# Substitutions in a nanobody against ribosomal protein bS6

The starting design was a 113-residue nanobody (VHH) that the modelling could not place on its target with any confidence. That target was small ribosomal subunit protein bS6 from Verrucomicrobiota, possibly a single domain of it. Nothing here was measured: all structures and effects on binding are computed predictions.

Target sequence: MNKKYQTTFILDTRGYNEPVETLVEKLKGVIESAGCQIEACENLGQKTFARATDRNFPAGIYVKFDYEGPANSASIIREKLRLDRTVDRFIVIAK

Starting nanobody: DVQLVESGGGLVQPGGSLRLSCAASESIVRRYDWAWYRQGPGEQRELVAVILLGDNLIYADSVKGRFTISRDNAKNMVYLLMSNLRPEDTAVYYCNRLYAEPWGQGTQVTVSS

In silico complex, binder last:
């Protein structure tokens, strides 16, 4: 039985030479490859961290997806992105 | 290992408020992302609120506008202020560093319908 998820990606685009939309399309592909159906995608833009923990990374680009998928989709997505340096972190919330 | 003690739960009427507290055994609150989770009867534990190291906040849609996560680095405490509580919020609430183990005992919140 599929569940609905909200996932927020925080992207590190320092040294990334392509448009951010290319990263967004990659993330869509990763989510879909985990068996998910995307319902919404929102680029929330660049947000400064209120208290930066890395002085060379004071802000990230936030992208929020709403999607429906199987219970194991979060672990599949984490594995596919494990070595991806453009994804600083992401937060998965089941609805 | 870090030990976590949740407190502040109780029985409350719908529309009521509670403030949950999380004490860590070590001075680590300022160094990690923190989250509150909840687990209802027969359900999987679910993430409801996150406070990131940069103090940016992320909430589950089901609690957005009603719950507020915060931390006090000087007291080494994480908090969850819950308002306008609903019967669906009934669960054991747990705090932890985001995606970390082990878990504390949690604190029971019961919203009587």
């Amino acid at each position: 039985m599929n569940k609905k998820y909200q996932t927020t990606f925080i992207l590190d685009t320092r040294g990334y030479n392509e448009p951010v939309e290319t990263l967004v399309e990659k993330l869509k592909g990763v989510i879909e490859s985990a068996g998910c159906q995307i319902e919404a995608c929102e680029n929330l833009g660049q947000k400064t961290f209120a208290r930066a923990t890395d002085r060379n990374f004071p802000a990230g680009i936030y992208v929020k997806f709403d999607y429906e998928g199987p219970a194991n989709s979060a672990s599949i997505i984490r594995e596919k992105l494990r070595l991806d340096r453009t994804v600083d972190r992401f937060i998965v919330i089941a609805k | 290992d870090v030990q976590l003690v949740e407190s502040g739960g109780g029985l409350v009427q719908p529309g009521g408020s509670l403030r949950l507290s999380c004490a860590a055994s070590e001075s680590i609150v300022r160094r990690y992302d923190w989250a509150w989770y909840r687990q209802g009867p027969g359900e999987q534990r679910e993430l409801v609120a996150v406070i990131l190291l940069g103090d940016n906040l992320i909430y589950a849609d089901s609690v957005k506008g009603r719950f507020t996560i915060s931390r006090d680095n000087a007291k080494n405490m994480v908090y969850l202020l819950m308002s306008n509580l609903r019967p669906e919020d009934t669960a054991v609430y747990y705090c932890n560093r985001l995606y970390a183990e082990p878990w504390g005992q949690g604190t029971q919140v019961t919203v009587s319908s």

Residues are numbered sequentially along each chain, without an antibody numbering scheme. Each round applied substitutions to the working design, the best so far, and was compared with it.

## Round 1: G54S/L98Y

G54S in the nanobody's CDR2 and L98Y in its CDR3 were together predicted to be harmful. Both added a hydroxyl group, but neither the starting design nor the variant had a reliable placement, so no contacts explained the result.

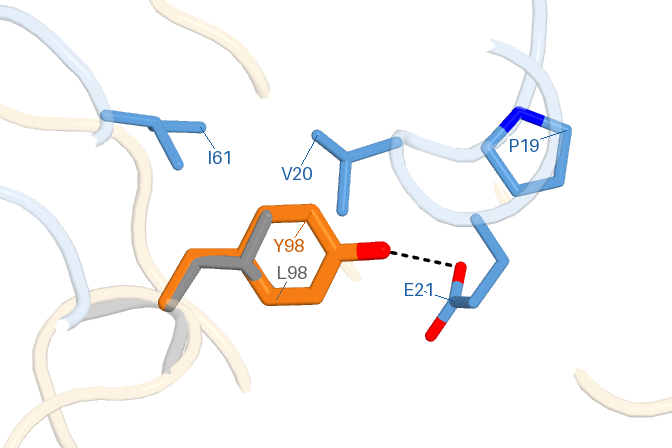
L98Y near target P19, V20, E21 and I61, with the old binder overlaid on the new placement (old side chain gray, new orange, target residues blue). Dashes in these pictures mark polar contacts in a single prediction; only those that persist from model to model count as bonds in the text.

## Round 2: G54S/L98Y/Y99D

The same pair plus Y99D was expected to hurt. The added substitution traded an aromatic ring in CDR3 for a short acid. The nanobody's position remained uncertain, leaving the cause unknown.

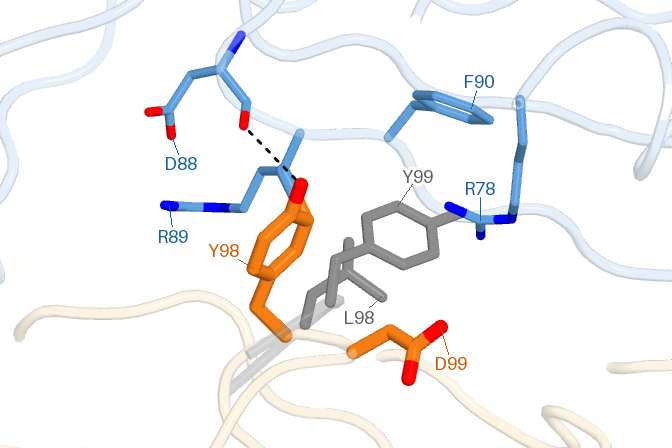
L98Y/Y99D near target R78, D88, R89 and F90, with the old binder overlaid.

## Round 3: D55I

With D55I, the nanobody was predicted to bind more weakly. A branched hydrocarbon replaced a carboxylate in CDR2, and again there was no dependable interface to interpret.

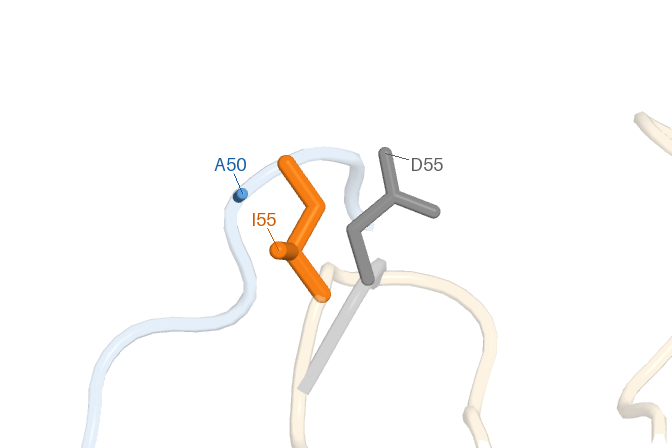
D55I beside target A50.

## Round 4: R30S/L98Y/Y99D

Combining R30S in CDR1 with L98Y/Y99D was predicted to be harmless, but no real gain. Removing a positive charge and adding a negative one still gave no settled arrangement on the target. The starting design was kept.

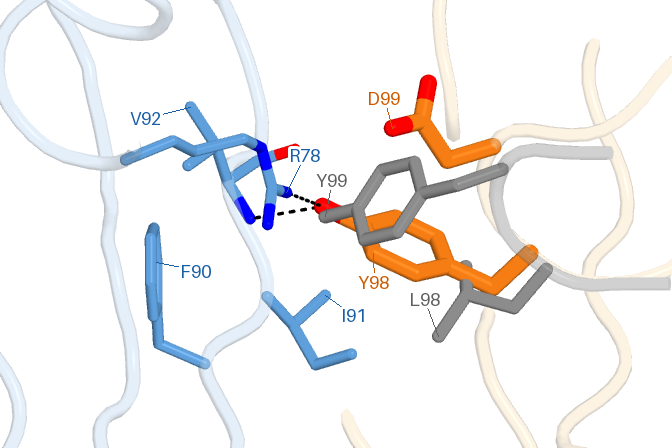
L98Y/Y99D near target R78, F90, I91 and V92.

## Round 5: D33F

D33F, which exchanged a CDR1 acid for an aromatic ring, was expected to hurt. The extra hydrophobic surface brought no well-defined complex, and the loss could not be traced to any contact.

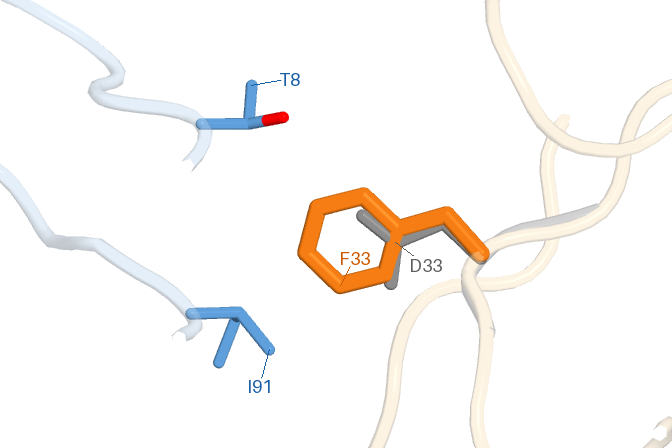
D33F near target T8 and I91, with the old binder overlaid.

## Round 6: R31K/L52D/G54S

R31K/L52D/G54S was predicted to bind more tightly and became the working design. For the first time, the nanobody had a credible position on the target.

In CDR2, the new D52 lay against target Y62 and hydrogen-bonded to it. S54 also hydrogen-bonded to Y62, as well as to the backbone of target T48, and rested on target F49. In CDR1, K31 only grazed target T53. Small polar side chains plausibly suited the tyrosine's hydroxyl in a way that leucine and glycine could not, although no substitution was isolated.

Unchanged residues supplied the rest of the interface. Nanobody V50, I58 and L98 gathered around I91 on a target strand, while nanobody D33 paired with target R89 and nanobody Y99 reached R78 on a target helix.

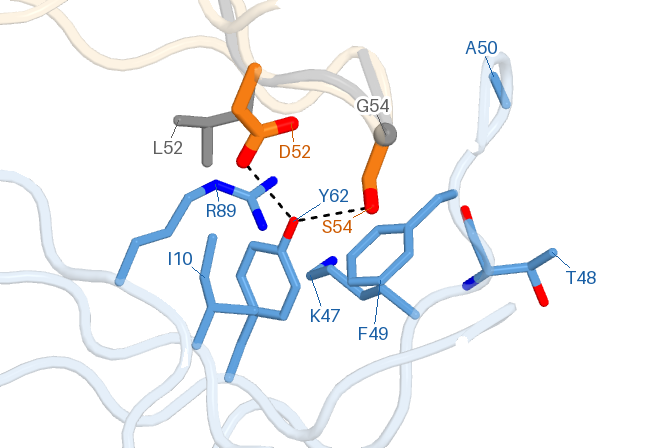
L52D/G54S among target K47, T48, F49, Y62 and R89, with the old binder overlaid.

## Round 7: N56R

N56R in CDR2 was predicted to be very harmful. The asparagine had leaned against target Y62, and with arginine the complex was no longer well defined. A long cation may have been unwelcome so near target K47 and R89.

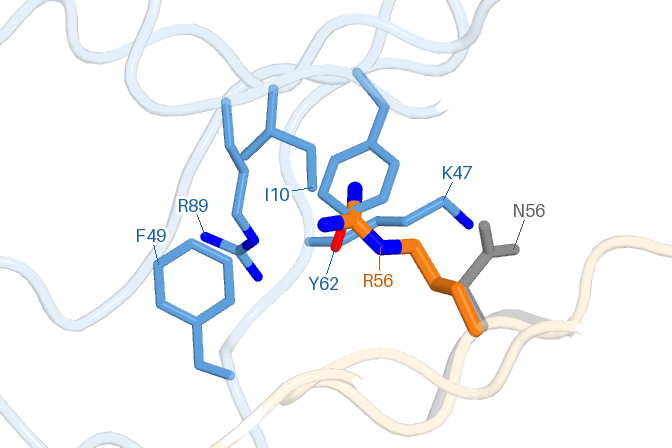
N56R near target K47, Y62 and R89, overlaid on the earlier design's placement.

## Round 8: D33N/V50T/D55N

The variant D33N/V50T/D55N was predicted to bind far more weakly, and it had no reliable placement. Nanobody D33 had formed a salt bridge with target R89, V50 had touched target I91, and D55 had brushed target A50. Each replacement kept roughly the same shape but changed the chemistry, removing a charge or putting a hydroxyl against a hydrophobic residue. Any of them could have contributed.

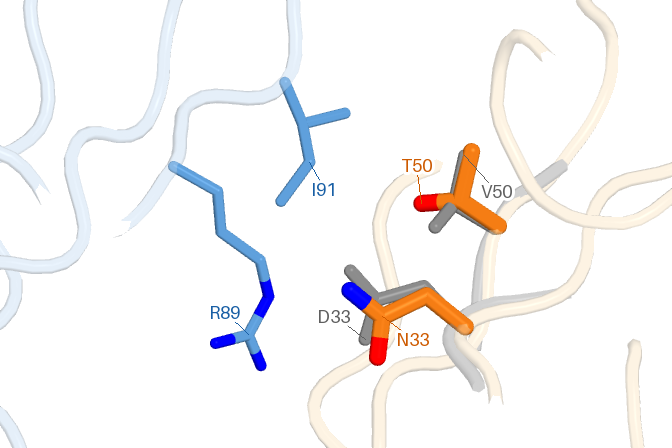
D33N/V50T near target R89 and I91, overlaid on the earlier design's placement.

## Round 9: Y99E

Y99E was expected to hurt. The nanobody's tyrosine had lain against target R78 and I91, hydrogen-bonding to R78 and to the backbone of target V92. Glutamate could in principle pair with the arginine, yet the variant's position became uncertain. Charge apparently did not replace the ring's broad surface and the reach of its hydroxyl.

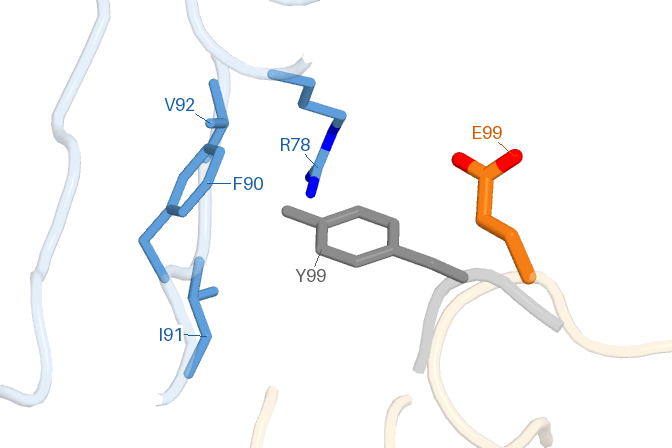
Y99E near target R78, F90, I91 and V92.

## Round 10: D33N/D55G/L98A

A large loss in binding was predicted for D33N/D55G/L98A, which could not be placed with confidence. It removed the charge that paired with target R89, the side chain that skimmed target A50, and most of the leucine that covered target I91. The damage could not be divided among these changes.

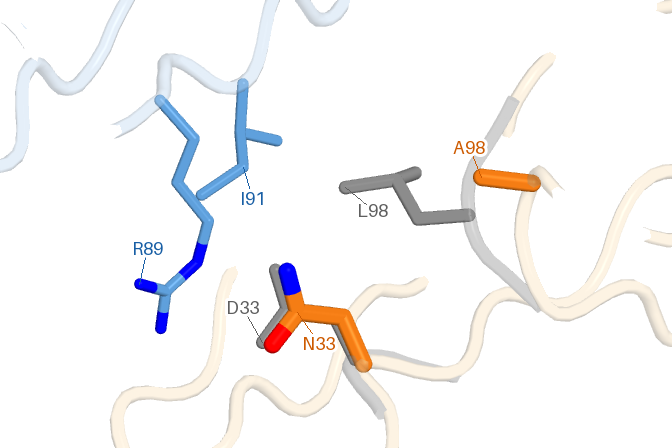
D33N/L98A near target R89 and I91, overlaid on the earlier design's placement.

## Round 11: D33Q/L53W/Y59R

D33Q/L53W/Y59R was expected to hurt badly. Besides D33's salt bridge, it put at risk the fit of nanobody L53, which sat against target F49 and made a backbone-to-backbone hydrogen bond with target A50. Nanobody Y59 had only marginal contact with target I93. No dependable complex remained, perhaps because of the lost charge or because tryptophan crowded CDR2.

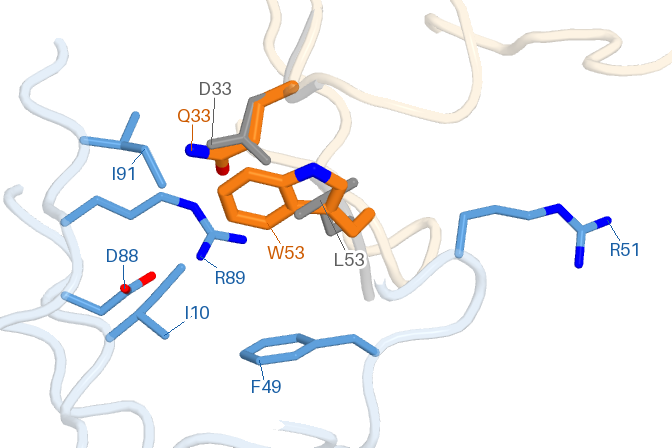
D33Q/L53W near target F49, R51, R89 and I91, overlaid on the earlier design's placement.

## Round 12: I58W/Y99Q

Together, I58W and Y99Q were predicted to be very harmful. Nanobody I58 had nestled against target I91 and I93, where tryptophan may have been too bulky. Glutamine at 99 removed the ring that met target R78 and I91. With both changes, the nanobody lost its defined position.

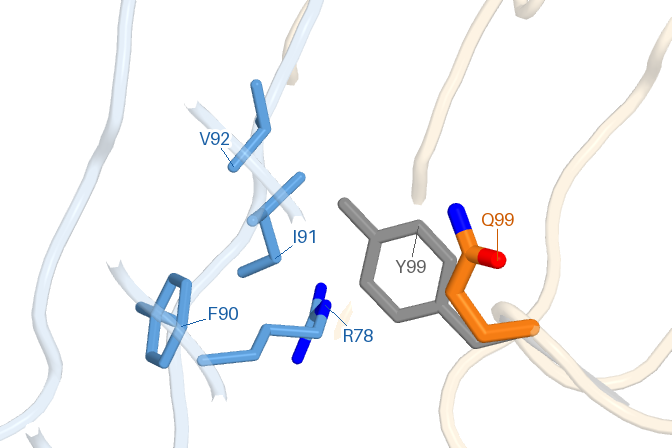
Y99Q near target R78, F90, I91 and V92, overlaid on the earlier design's placement.

## Round 13: I58L

I58L alone was predicted to weaken binding greatly, and it left the placement unreliable. Leucine matches isoleucine in size and is similarly hydrophobic, but it branches one carbon farther from the backbone. The contact with target I91 and I93 therefore seemed to depend on exact shape.

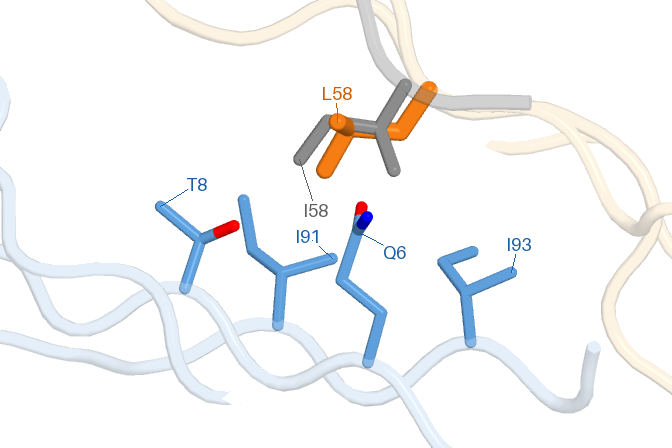
I58L near target Q6, T8, I91 and I93.

## Round 14: D55N

On its own, D55N was expected to hurt. The aspartate had made only glancing contact with target A50, and the asparagine had no consistent partner, so direct contacts explained little. Since isoleucine had also been unfavorable here, the acid may have supported the loop's shape or complemented a positively charged target surface.

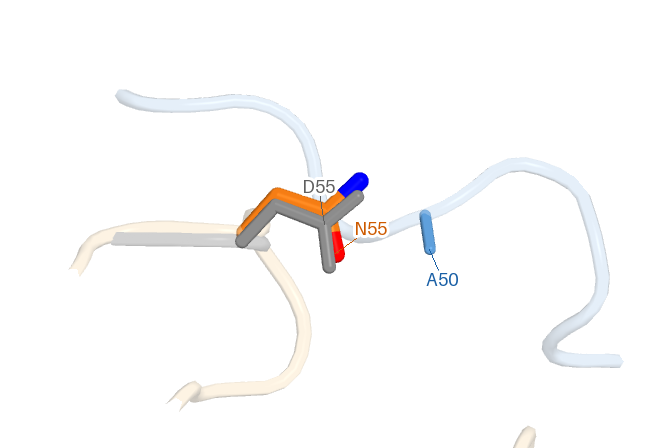
D55N beside target A50.

## Round 15: R30L/S54N/Y99F

With R30L/S54N/Y99F, the nanobody was predicted to bind much more weakly and had no settled position. Its R30 had rested against target R51, and S54 had hydrogen-bonded to target Y62 and the T48 backbone, a spot that asparagine might not fit. Phenylalanine at 99 kept the ring but lacked the hydroxyl for hydrogen bonding. These possible causes were not separated.

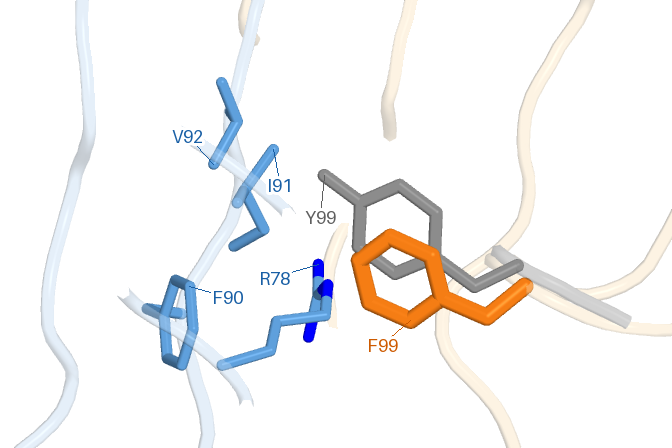
Y99F near target R78, F90, I91 and V92, overlaid on the earlier design's placement.

## Round 16: N56R/I58T

N56R/I58T was predicted to be strongly harmful, again with no trustworthy complex. Threonine kept isoleucine's branching but offered a smaller, more polar surface to target I91 and I93. Because N56R beside target Y62 had already been very unfavorable alone, this round said little about threonine itself.

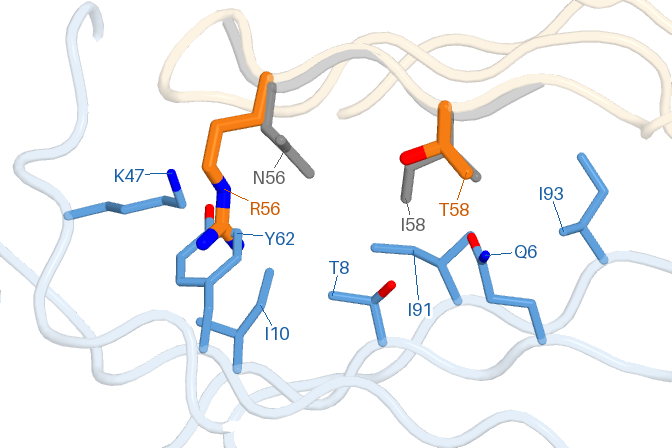
N56R/I58T near target K47, Y62, I91 and I93, overlaid on the earlier design's placement.

## Round 17: N56L

N56L was expected to help a great deal, and it was carried into the working design. Leucine lay against target Y62 as asparagine had, but its nonpolar surface probably suited the ring better, with no amide to strip of water.

Neighboring contacts shifted too. Nanobody D52 gained a salt bridge with target R89 and L53 came into contact with the same arginine, while S54 lost its hydrogen bond to the target T48 backbone. Part of the benefit may thus have come from CDR2 settling differently.

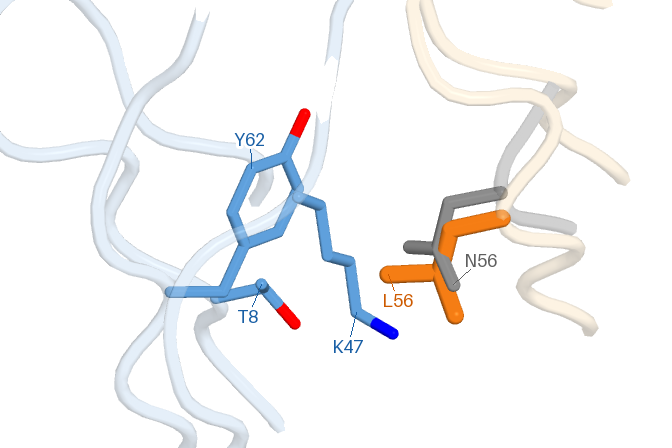
N56L near target T8, K47 and Y62.

## Round 18: R30E/L56E

The two acids of R30E/L56E were predicted to be very harmful. Locally, both looked attractive. Nanobody R30 had sat close to the like charge of target R51, and E30 made a salt bridge with it instead. E56 still touched target Y62 and formed a salt bridge with target K47.

However, nanobody D52 and L53 lost their newly gained interactions with target R89. Exposed salt bridges often contribute little, and these apparently did not repay the loss of the leucine and the R89 contacts. The effect of R30E alone remained unknown.

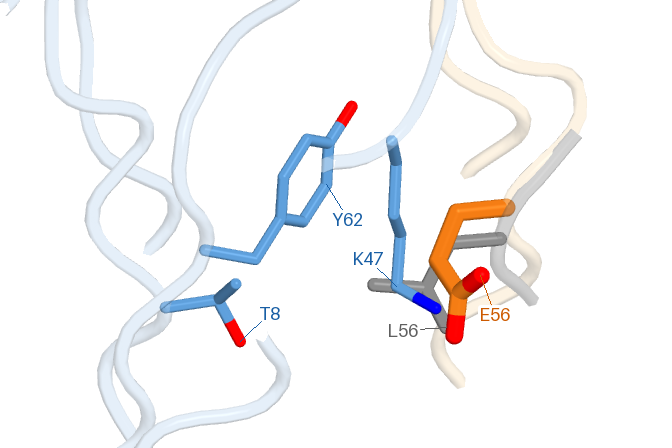
L56E near target T8, K47 and Y62.

## Round 19: R30Q/L98Y

R30Q/L98Y was predicted to be helpful, and both substitutions were kept. Neutral Q30 rested against target R51 without the former like-charge pairing. Y98 preserved leucine's contact with target I91 and added hydrogen bonds to target R78 and the V92 backbone, while nanobody Y99 gave up its own bond to that backbone.

Either substitution could have driven the gain. L98Y had also appeared in rounds 1, 2 and 4 without benefit, which suggests that any value it had depended on the rest of the interface being in place.

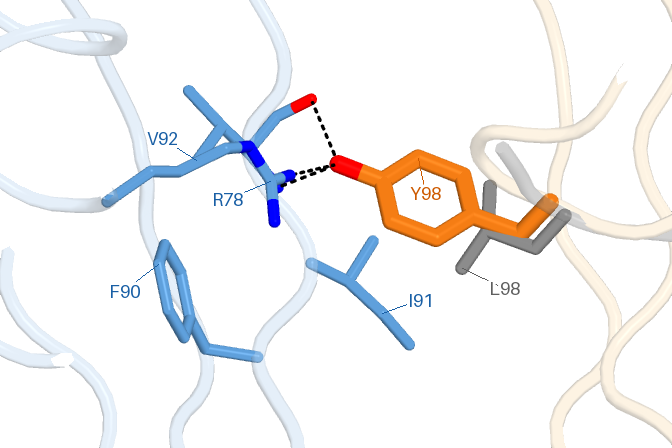
L98Y near target R78, F90, I91 and V92.

## The resulting design

The best design carried R30Q/R31K/L52D/G54S/N56L/L98Y. It was predicted to bind far more tightly than the starting nanobody, and its modelled interface was confident.

Final nanobody: DVQLVESGGGLVQPGGSLRLSCAASESIVQKYDWAWYRQGPGEQRELVAVIDLSDLLIYADSVKGRFTISRDNAKNMVYLLMSNLRPEDTAVYYCNRYYAEPWGQGTQVTVSS

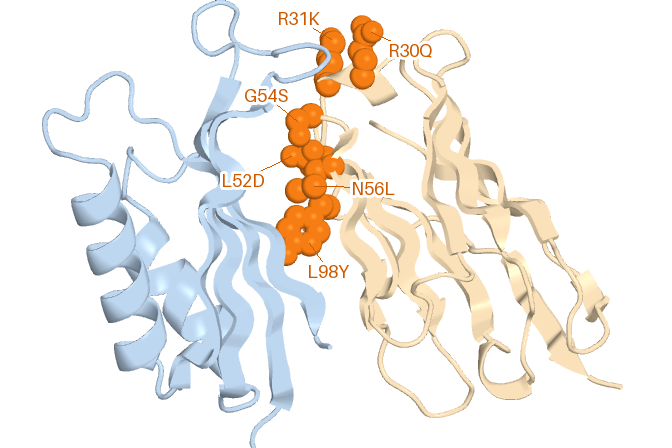
The whole final complex, with the target pale blue, the binder pale orange and the side chains that differ from the start as orange spheres.

## What this target wants from a binder

The predictions favored a close hydrophobic fit over target I91 and I93. Nanobody V50, I58 and Y98 covered I91, while I58 and framework residues L47 and A60 met I93. Position 58 favored isoleucine even over leucine.

Around target Y62, they favored the small hydrogen-bonding residues D52 and S54 beside a nonpolar leucine at 56, the clearest single gain. Nanobody L53 lay against target F49 and R89 and held the A50 backbone. Among the target's arginines, R89 was paired with the acids D33 and D52, R78 with the tyrosines Y98 and Y99, and R51 with neutral Q30.

The predictions argued against a charged residue at 56, reshaping I58, trading Y99 for an acid, and removing the acid at 55. Every variant that replaced D33 also fared worse. Extra salt bridges were not enough on their own: the favored designs placed acids at target R89 while preserving the nonpolar fit nearby.